# Minibinder design against a Planctomycetia HEAT repeat protein

The target is a HEAT repeat protein from Planctomycetia.

Target sequence: MKDRFPGFKKCLAMMRKRNGQSREEGFHWLRPHASEYVRELVEEFGKESDHGLRCWLLELIGFAKSPAAFDFLAEQLRGHDERLRYWAIWALKHLETNEARTLLWHARSFTFRSPGETEAFRTDLDTVVNDRSSQ

Starting binder sequence: NEEELEEAERLANQFEDFLEEEKEEAEEAGEEEEVEDLEFILKQLRSFMEFGESSVDFEEIEKREEENDDKAFKFEAESLMSIVELMKEAQ

Predicted starting complex, target first:
């Protein structure tokens, strides 16, 4: 692994390339520095339209383990996209704070536009919250 | 209906278990204010489960929610209120 972090902007540019290895390299370069860029990650999420990249941005915010992202992540729980909600749950769990754990418990009472969507959300919630892996 | 009531009771029991786990963690961490808040919500939940809505001190809940900087208390109170609402709708 190279010793020099290429910088936030370059890592993001790599993640936007069509080449899968380039995208993974950009993500893995940025991950250990995610805590330094929480505000920028949230801003880029707001600008980004590519679904897969939005999911990766949420995942990076989760790796940052920054309580400053709590309100943003809580907002994403109520969105209409199941995959984005999944990564918001994951990111909230990885904050490892009482407020995030309590929000996730409260989220069991959330209902969505259909019983099927509500059940899918509760399944994702149980899957992530009960997952014992330390990622 | 009966299925809704059973689900609400299941959620209430699960919430009680969650609060006890959070209290145990807070006790181990020496977080005295968090322990007291969790004990308060546990008392309200148990009182509700045994005696119903009239036994819940909603004024004290609202007061603590407004005075407490800890967002966890807010979500604990909201979870309790959700269970109360579910029980009312199921009956």

All structures and binding effects described here are predicted by computation, not measured.

## 1. Glu22→Lys/Ala72→Leu/Ile83→Arg

This design scores below the starting binder and is set aside. In the starting binder, Glu22 hydrogen-bonds to target Asn98 and forms a salt bridge with target Arg101, Ala72 rests against target Asn98 and Glu99, and Ile83 only grazes target Trp105. The variant has no reliable binding pose, so its contacts are unknown. Placing lysine beside a positive arginine is one plausible cause.

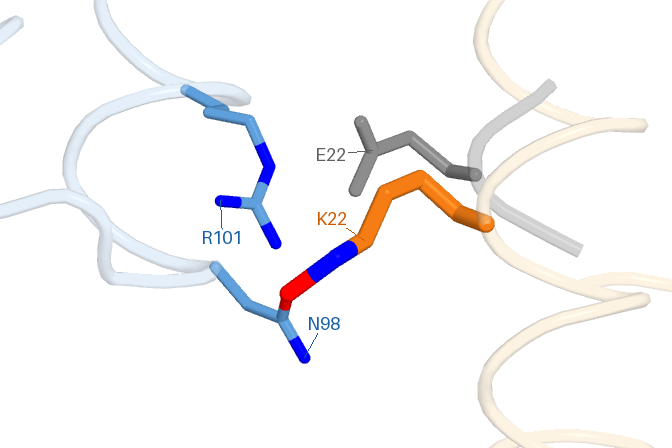
Glu22→Lys near target Asn98 and Arg101, with the old side chain in gray, the new one in orange and target residues in blue. Only one of the repeated predictions is pictured each time, with dashes for its possible hydrogen bonds; some don't hold up in repeat predictions, and the text doesn't count them.

## 2. Glu25→Tyr/Ser82→Val

Computed binding goes up, making this the best design so far. Binder position 25, in helix 1, trades a salt bridge with target Arg101 for packing against it, an arrangement that suits an aromatic ring. In helix 4, Ser82 hardly reaches target His106 and Ser109, whereas valine sits against Ser109. Binder Leu11 also gains contact with target Trp105. The added packing may explain the gain, though neither mutation is tested alone.

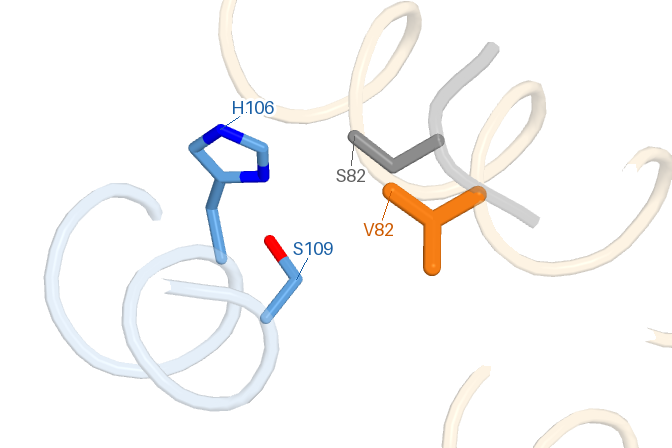
Ser82→Val beside target His106 and Ser109.

## 3. Gln14→Glu/Glu34→Leu/Asp37→Asn

The design scores above design 2, and all three mutations carry forward. Binder Gln14 only brushes the target, while glutamate forms a salt bridge with target Arg108. Leu34, in helix 2, still lies against target Asn98 but cannot make the old hydrogen bond, and position 37 has no lasting contact either way. Binder Asp70 also stops crowding the like-charged target Glu99. Better charge matching is a reasonable, if unproven, explanation.

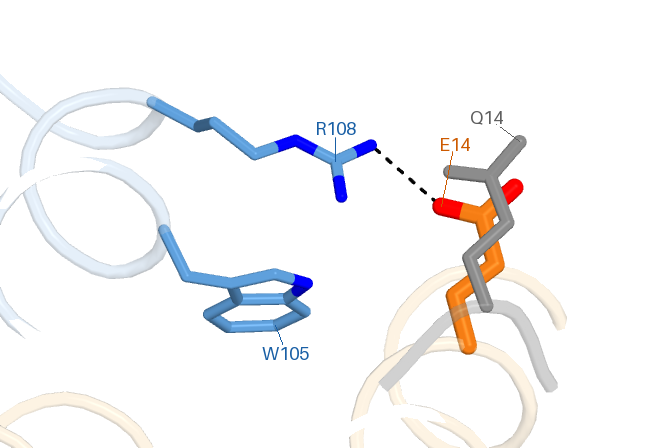
Gln14→Glu with target Trp105 and Arg108.

## 4. Glu66→Ala

With this single mutation computed binding goes up, and it joins the best design so far. Neither side chain at this site in binder helix 3 steadily touches the target, so contacts do not explain the gain. Alanine's preference for helices could play a part.

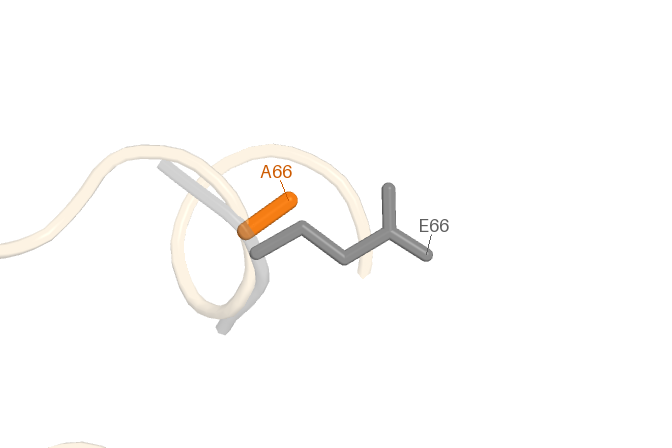
Glu66→Ala, with no target residue close enough to draw.

## 5. Phe15→Ile/Phe18→Leu/Asp70→Glu

The variant scores far below design 4, which remains the best design so far. In that design, Phe15 and Phe18 of helix 1 both press on target Trp105, and Phe18 also reaches target Arg101 and Thr102. Binder Asp70, in a loop, scarcely meets the target. No dependable pose emerges for the variant. Isoleucine and leucine are hydrophobic but may be unable to replace two broad, flat rings.

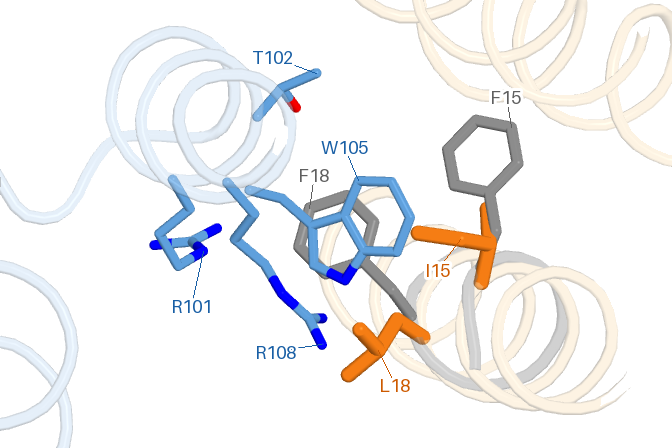
Phe18→Leu/Phe15→Ile laid onto the earlier design's pose, with target Arg101, Thr102, Trp105 and Arg108.

## 6. Phe18→Met/Lys71→Gln/Phe75→His

Computed binding goes down sharply, and the mutations are dropped. The binder settles in a different pose, with Met18 against target Ser109 and Arg122. Gln71 hydrogen-bonds to target Asp71, where lysine made a salt bridge. Binder Phe75 had nestled among target Phe70, Thr102, Leu103 and His106, but histidine instead meets target Ala74, Leu77, Arg78 and Phe110. Replacing both phenylalanines probably removes anchors of the original pose, and the new hydrogen bonds do not compensate.

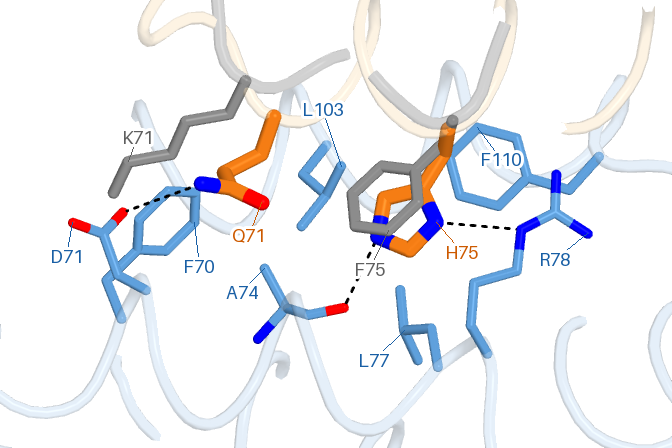
Phe75→His/Lys71→Gln, with the old binder laid onto the variant's pose, near target Phe70, Asp71, Arg78 and Leu103.

## 7. Glu14→Gln/Phe18→Met/Ala72→Leu

This combination scores far below design 4 and is not kept. The pose shifts here too. Binder position 14 exchanges its salt bridge with target Arg108 for a hydrogen bond to target Arg122, and Leu72 lands on target His106 and Phe110. Met18 ends up against target Ser109 and Arg122, just as in design 6. That shared mutation suggests, without proving, that the Phe18 ring helps hold the binder in place.

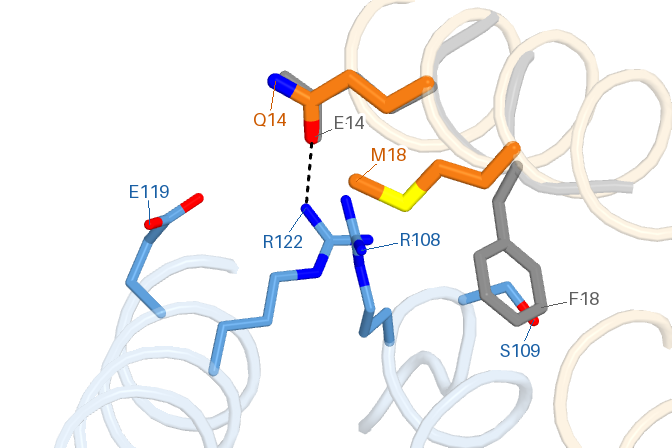
Phe18→Met/Glu14→Gln, with the old binder laid onto the variant's pose, near target Arg108, Ser109, Glu119 and Arg122.

## 8. Phe15→Tyr/Phe18→Trp/Glu22→Asp

There is a large drop in computed binding, so design 4 stands. Each substitution keeps the residue's chemical class, yet the binder cannot be placed with confidence. Larger rings may fit poorly around target Trp105, and the shorter aspartate may struggle to reach target Asn98 and Arg101 as Glu22 does. The three effects cannot be separated.

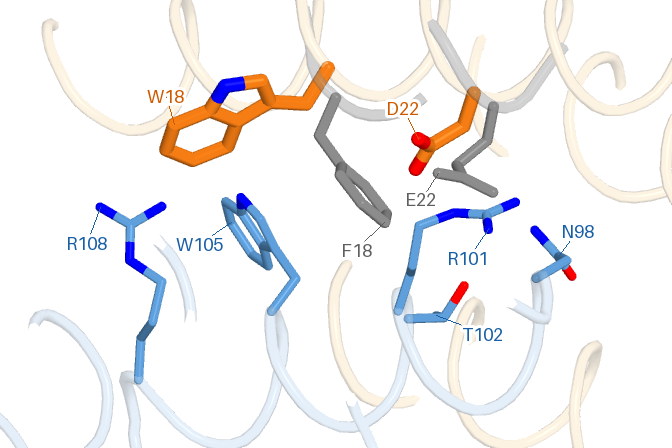
Phe18→Trp/Glu22→Asp laid onto the earlier design's pose, with target Asn98, Arg101, Thr102, Trp105 and Arg108.

## 9. Phe15→Pro/Glu22→Leu/Tyr25→Glu

The design scores far below the best design so far and is discarded. Its pose is too uncertain to give contacts. The mutations remove one binder ring from target Trp105, another from target Arg101, and the carboxylate that links target Asn98 and Arg101. Proline also lacks a backbone amide hydrogen and may distort helix 1.

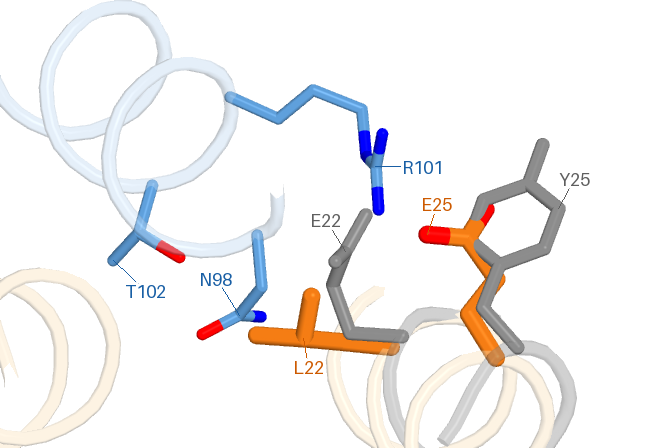
Glu22→Leu/Tyr25→Glu laid onto the earlier design's pose, with target Asn98, Arg101 and Thr102.

## 10. Lys71→Arg/Ala72→Gln

Computed binding goes down steeply, leaving design 4 in place. Binder Arg71 keeps the salt bridge to target Asp71 and adds one to target Glu99. Gln72 retains alanine's contacts with target Asn98, Glu99 and Thr102 and gains a hydrogen bond to Thr102. These additions do not account for the loss. Perhaps the larger side chains crowd this part of helix 4, or burying their polar groups costs more than the new bonds return.

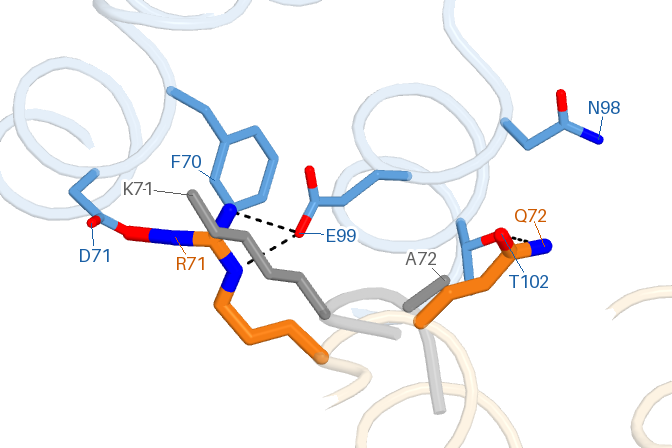
Ala72→Gln/Lys71→Arg with target Phe70, Asp71, Asn98, Glu99 and Thr102.

## 11. Glu14→Lys/Glu22→Pro/Leu34→Ala

Against design 4, this variant scores far lower and is rejected. Binder Lys14 loses the salt bridge to target Arg108. Pro22 still touches target Arg101 but makes neither of glutamate's polar bonds, and Ala34 no longer holds contact with target Asn98. Binder Tyr25 and Ala72 also come away from target Arg101 and Thr102, respectively. Losing both salt bridges on helix 1, with a proline inside it, likely loosens the interface.

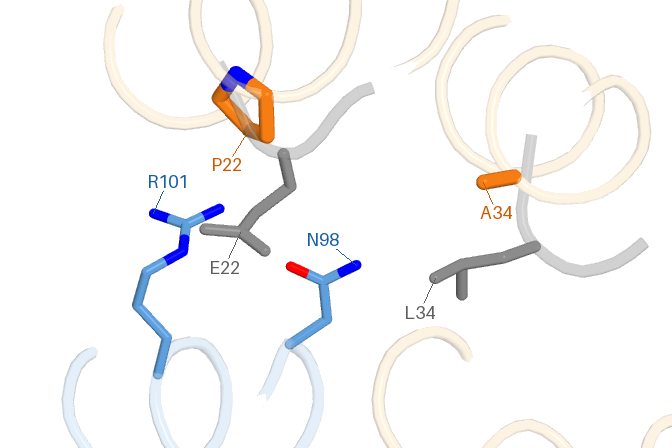
Glu22→Pro/Leu34→Ala near target Asn98 and Arg101.

## 12. Ile41→Leu

The mutation sends computed binding far down and is not carried forward. Position 41, in binder helix 2, has no steady target contact with either residue. Elsewhere, binder Lys71 slips off target Phe70, Ala72 leaves target Thr102, and Asp70 moves close to the like-charged target Glu99. The altered side-chain shape may change how the binder's helices fit together, disturbing the interface indirectly.

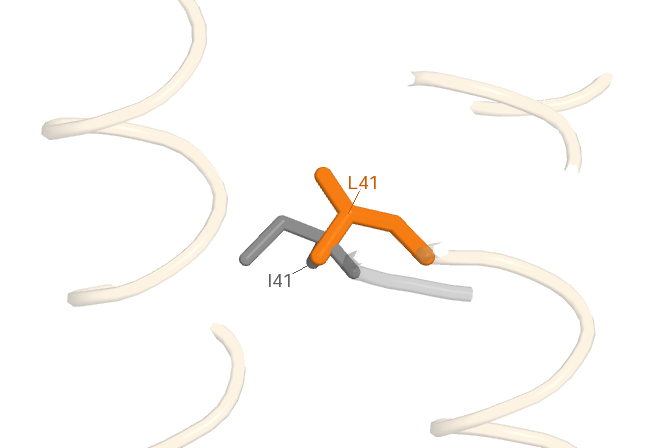
Ile41→Leu, with no target residue near enough to show.

## 13. Asp70→Asn/Ala72→Leu

This pair scores far below design 4 and is dropped. Binder position 70 remains at the fringe of the interface, and Leu72 meets target Asn98, Glu99 and Thr102, as alanine does. However, binder Lys71 loses its contact with target Phe70, and Glu76 loses its contact with target Thr102. Leucine may wedge helix 4 away from the target. Every design with a larger residue at 72 has scored lower, although each carries other mutations.

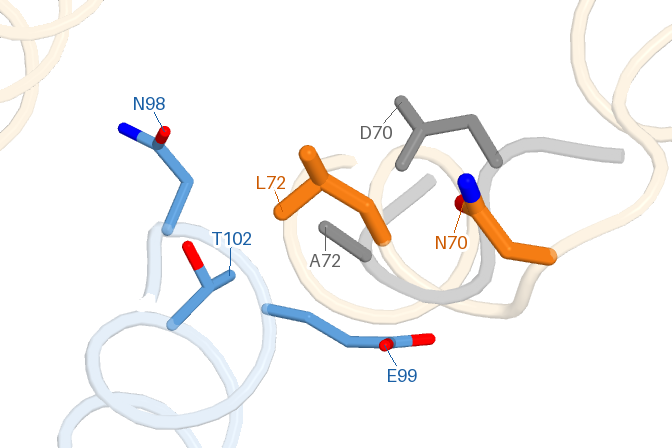
Ala72→Leu/Asp70→Asn beside target Asn98, Glu99 and Thr102.

## 14. Glu22→Leu

Computed binding goes down by a wide margin, and Glu22 stays. Leucine lies against target Asn98 and Arg101 but can form neither the hydrogen bond nor the salt bridge. Binder Ala72 also loses touch with target Thr102. Because this mutation stands alone, it is good evidence that the site needs glutamate's polar chemistry, beyond simply being filled.

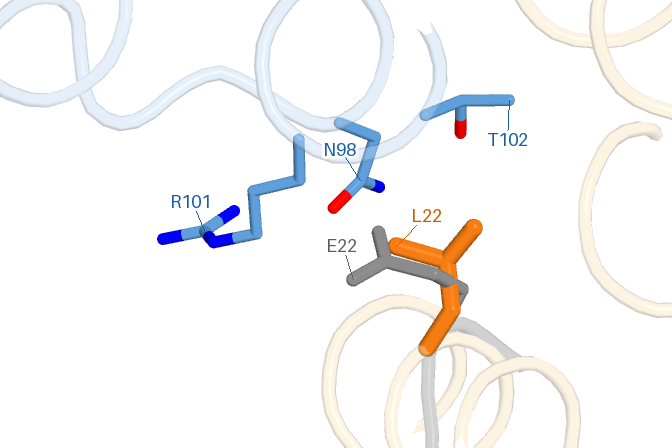
Glu22→Leu with target Asn98, Arg101 and Thr102.

## 15. Glu22→Arg/Leu34→Gln/Phe75→Ala

The result scores far below design 4, and none of the mutations is kept. No trustworthy pose is found. In the earlier arrangement, binder Arg22 would face the positive target Arg101, and Ala75 would leave a gap among target Phe70, Thr102, Leu103 and His106. Either could be costly, while the effect of glutamine in place of the Leu34 contact with target Asn98 is unknown.

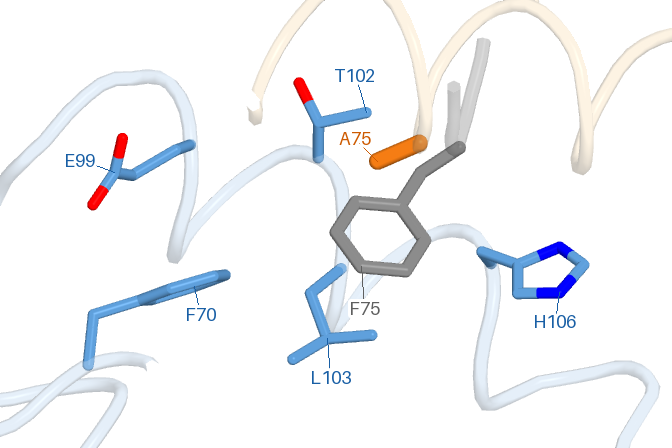
Phe75→Ala with target Phe70, Glu99, Thr102, Leu103 and His106.

## 16. Leu11→Phe/Leu34→Lys/Glu76→Leu

Computed binding goes up relative to design 4, giving a new best design so far. Binder Phe11 keeps leucine's contact with target Trp105 and extends to target Arg108. Lys34 lies against target Asn98 and restores a hydrogen bond to it. Leu76 rests on target Thr102 as glutamate did, but without a charge, which may suit threonine's methyl group. Any of the three could contribute.

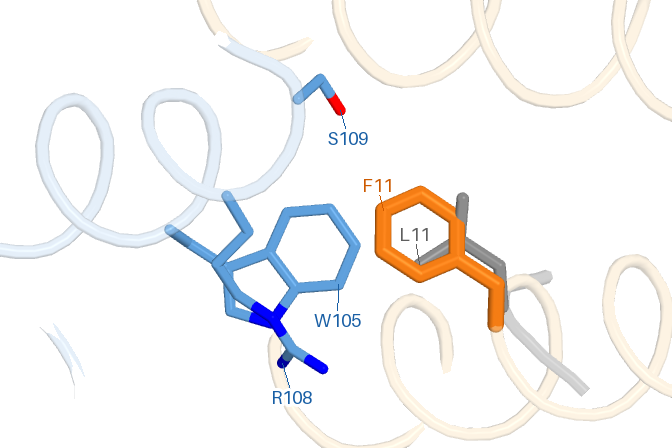
Leu11→Phe near target Trp105, Arg108 and Ser109.

## 17. Glu22→Leu

This design scores below design 16, so the glutamate is retained. As in design 14, leucine touches target Asn98 and Arg101 without forming polar bonds. This time binder Lys34 also loses both its packing and its hydrogen bond with target Asn98. Glu22 may therefore help position the lysine as well as making its own bonds.

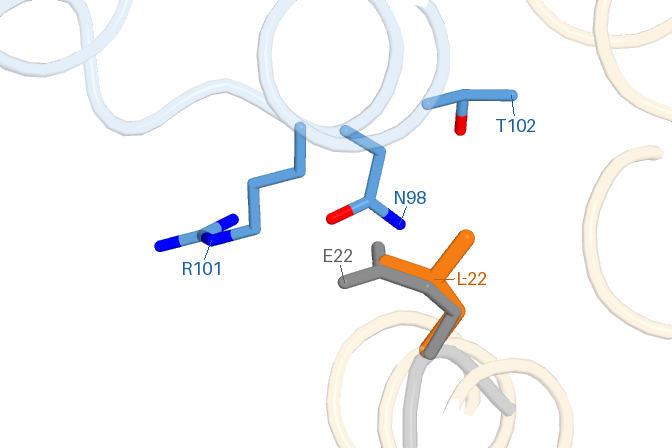
Glu22→Leu beside target Asn98, Arg101 and Thr102.

## 18. Phe11→Leu/Glu65→Lys

Computed binding is essentially unchanged, and design 16 remains the best design so far. Binder Leu11 keeps the contact with target Trp105 but gives up target Arg108. Position 65, in helix 3, has no lasting target contact with either charge. Unless the two mutations offset each other, the extra reach of Phe11 adds little, which points to Lys34 or Leu76 as the likelier source of the gain in design 16.

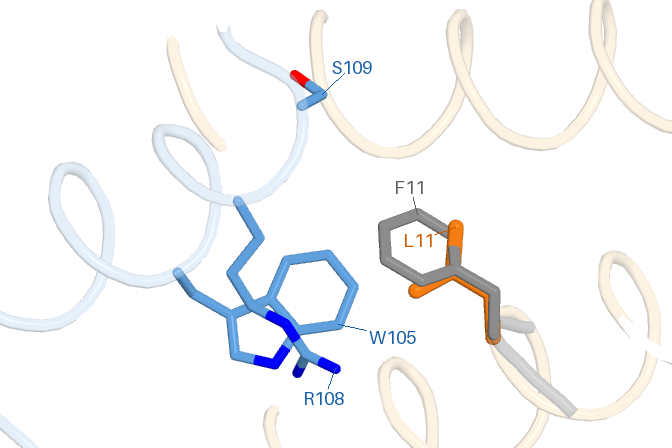
Phe11→Leu with target Trp105, Arg108 and Ser109.

## The resulting binder

Design 16 is the best overall. It scores far above the starting binder and has a confidently predicted interface. Relative to the start, it carries Leu11→Phe/Gln14→Glu/Glu25→Tyr/Glu34→Lys/Asp37→Asn/Glu66→Ala/Glu76→Leu/Ser82→Val.

Final binder sequence: NEEELEEAERFANEFEDFLEEEKEYAEEAGEEEKVENLEFILKQLRSFMEFGESSVDFEEIEKREAENDDKAFKFLAESLMVIVELMKEAQ

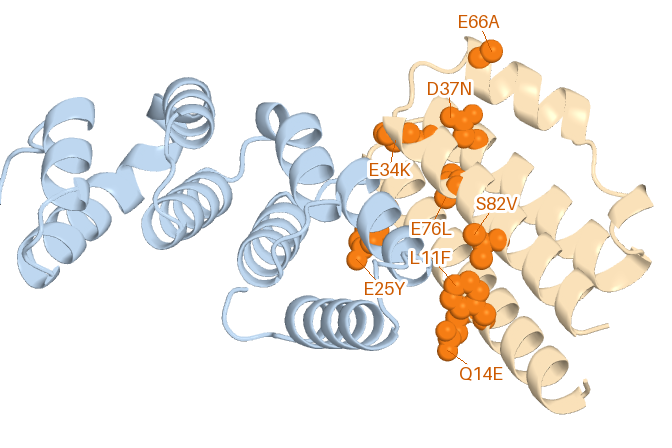
The whole final complex, with the target in pale blue, the binder in pale orange and side chains that differ from the start as orange spheres.

## What this target wants from a binder

The predictions favor a hydrophobic center flanked by matched charges. Binder Phe15 and Phe18 cover target Trp105, while Phe75 sits among target Phe70, Thr102, Leu103 and His106. Every design replacing one of these rings scores far lower, though always alongside other mutations. Position 11 appears to accept leucine or phenylalanine.

The clearest predicted preference is for glutamate at binder position 22, bonding to target Asn98 and Arg101. Binder Tyr25 and Lys34 add contacts with that same pair, and Glu14 pairs with target Arg108. On helix 4, the favored design pairs Lys71 with target Asp71, keeps a small Ala72, and sets nonpolar Leu76 and Val82 against target Thr102 and Ser109. Binder Glu78 and Ser79 hydrogen-bond to target His106, but neither is varied.

The predictions argue against leucine at 22 and, less directly, against positive residues facing the target's arginines, proline in helix 1 and extra bulk at 72. They also favor Ile41 and Ala66, both away from the target, so contacts alone are an incomplete guide to computed binding.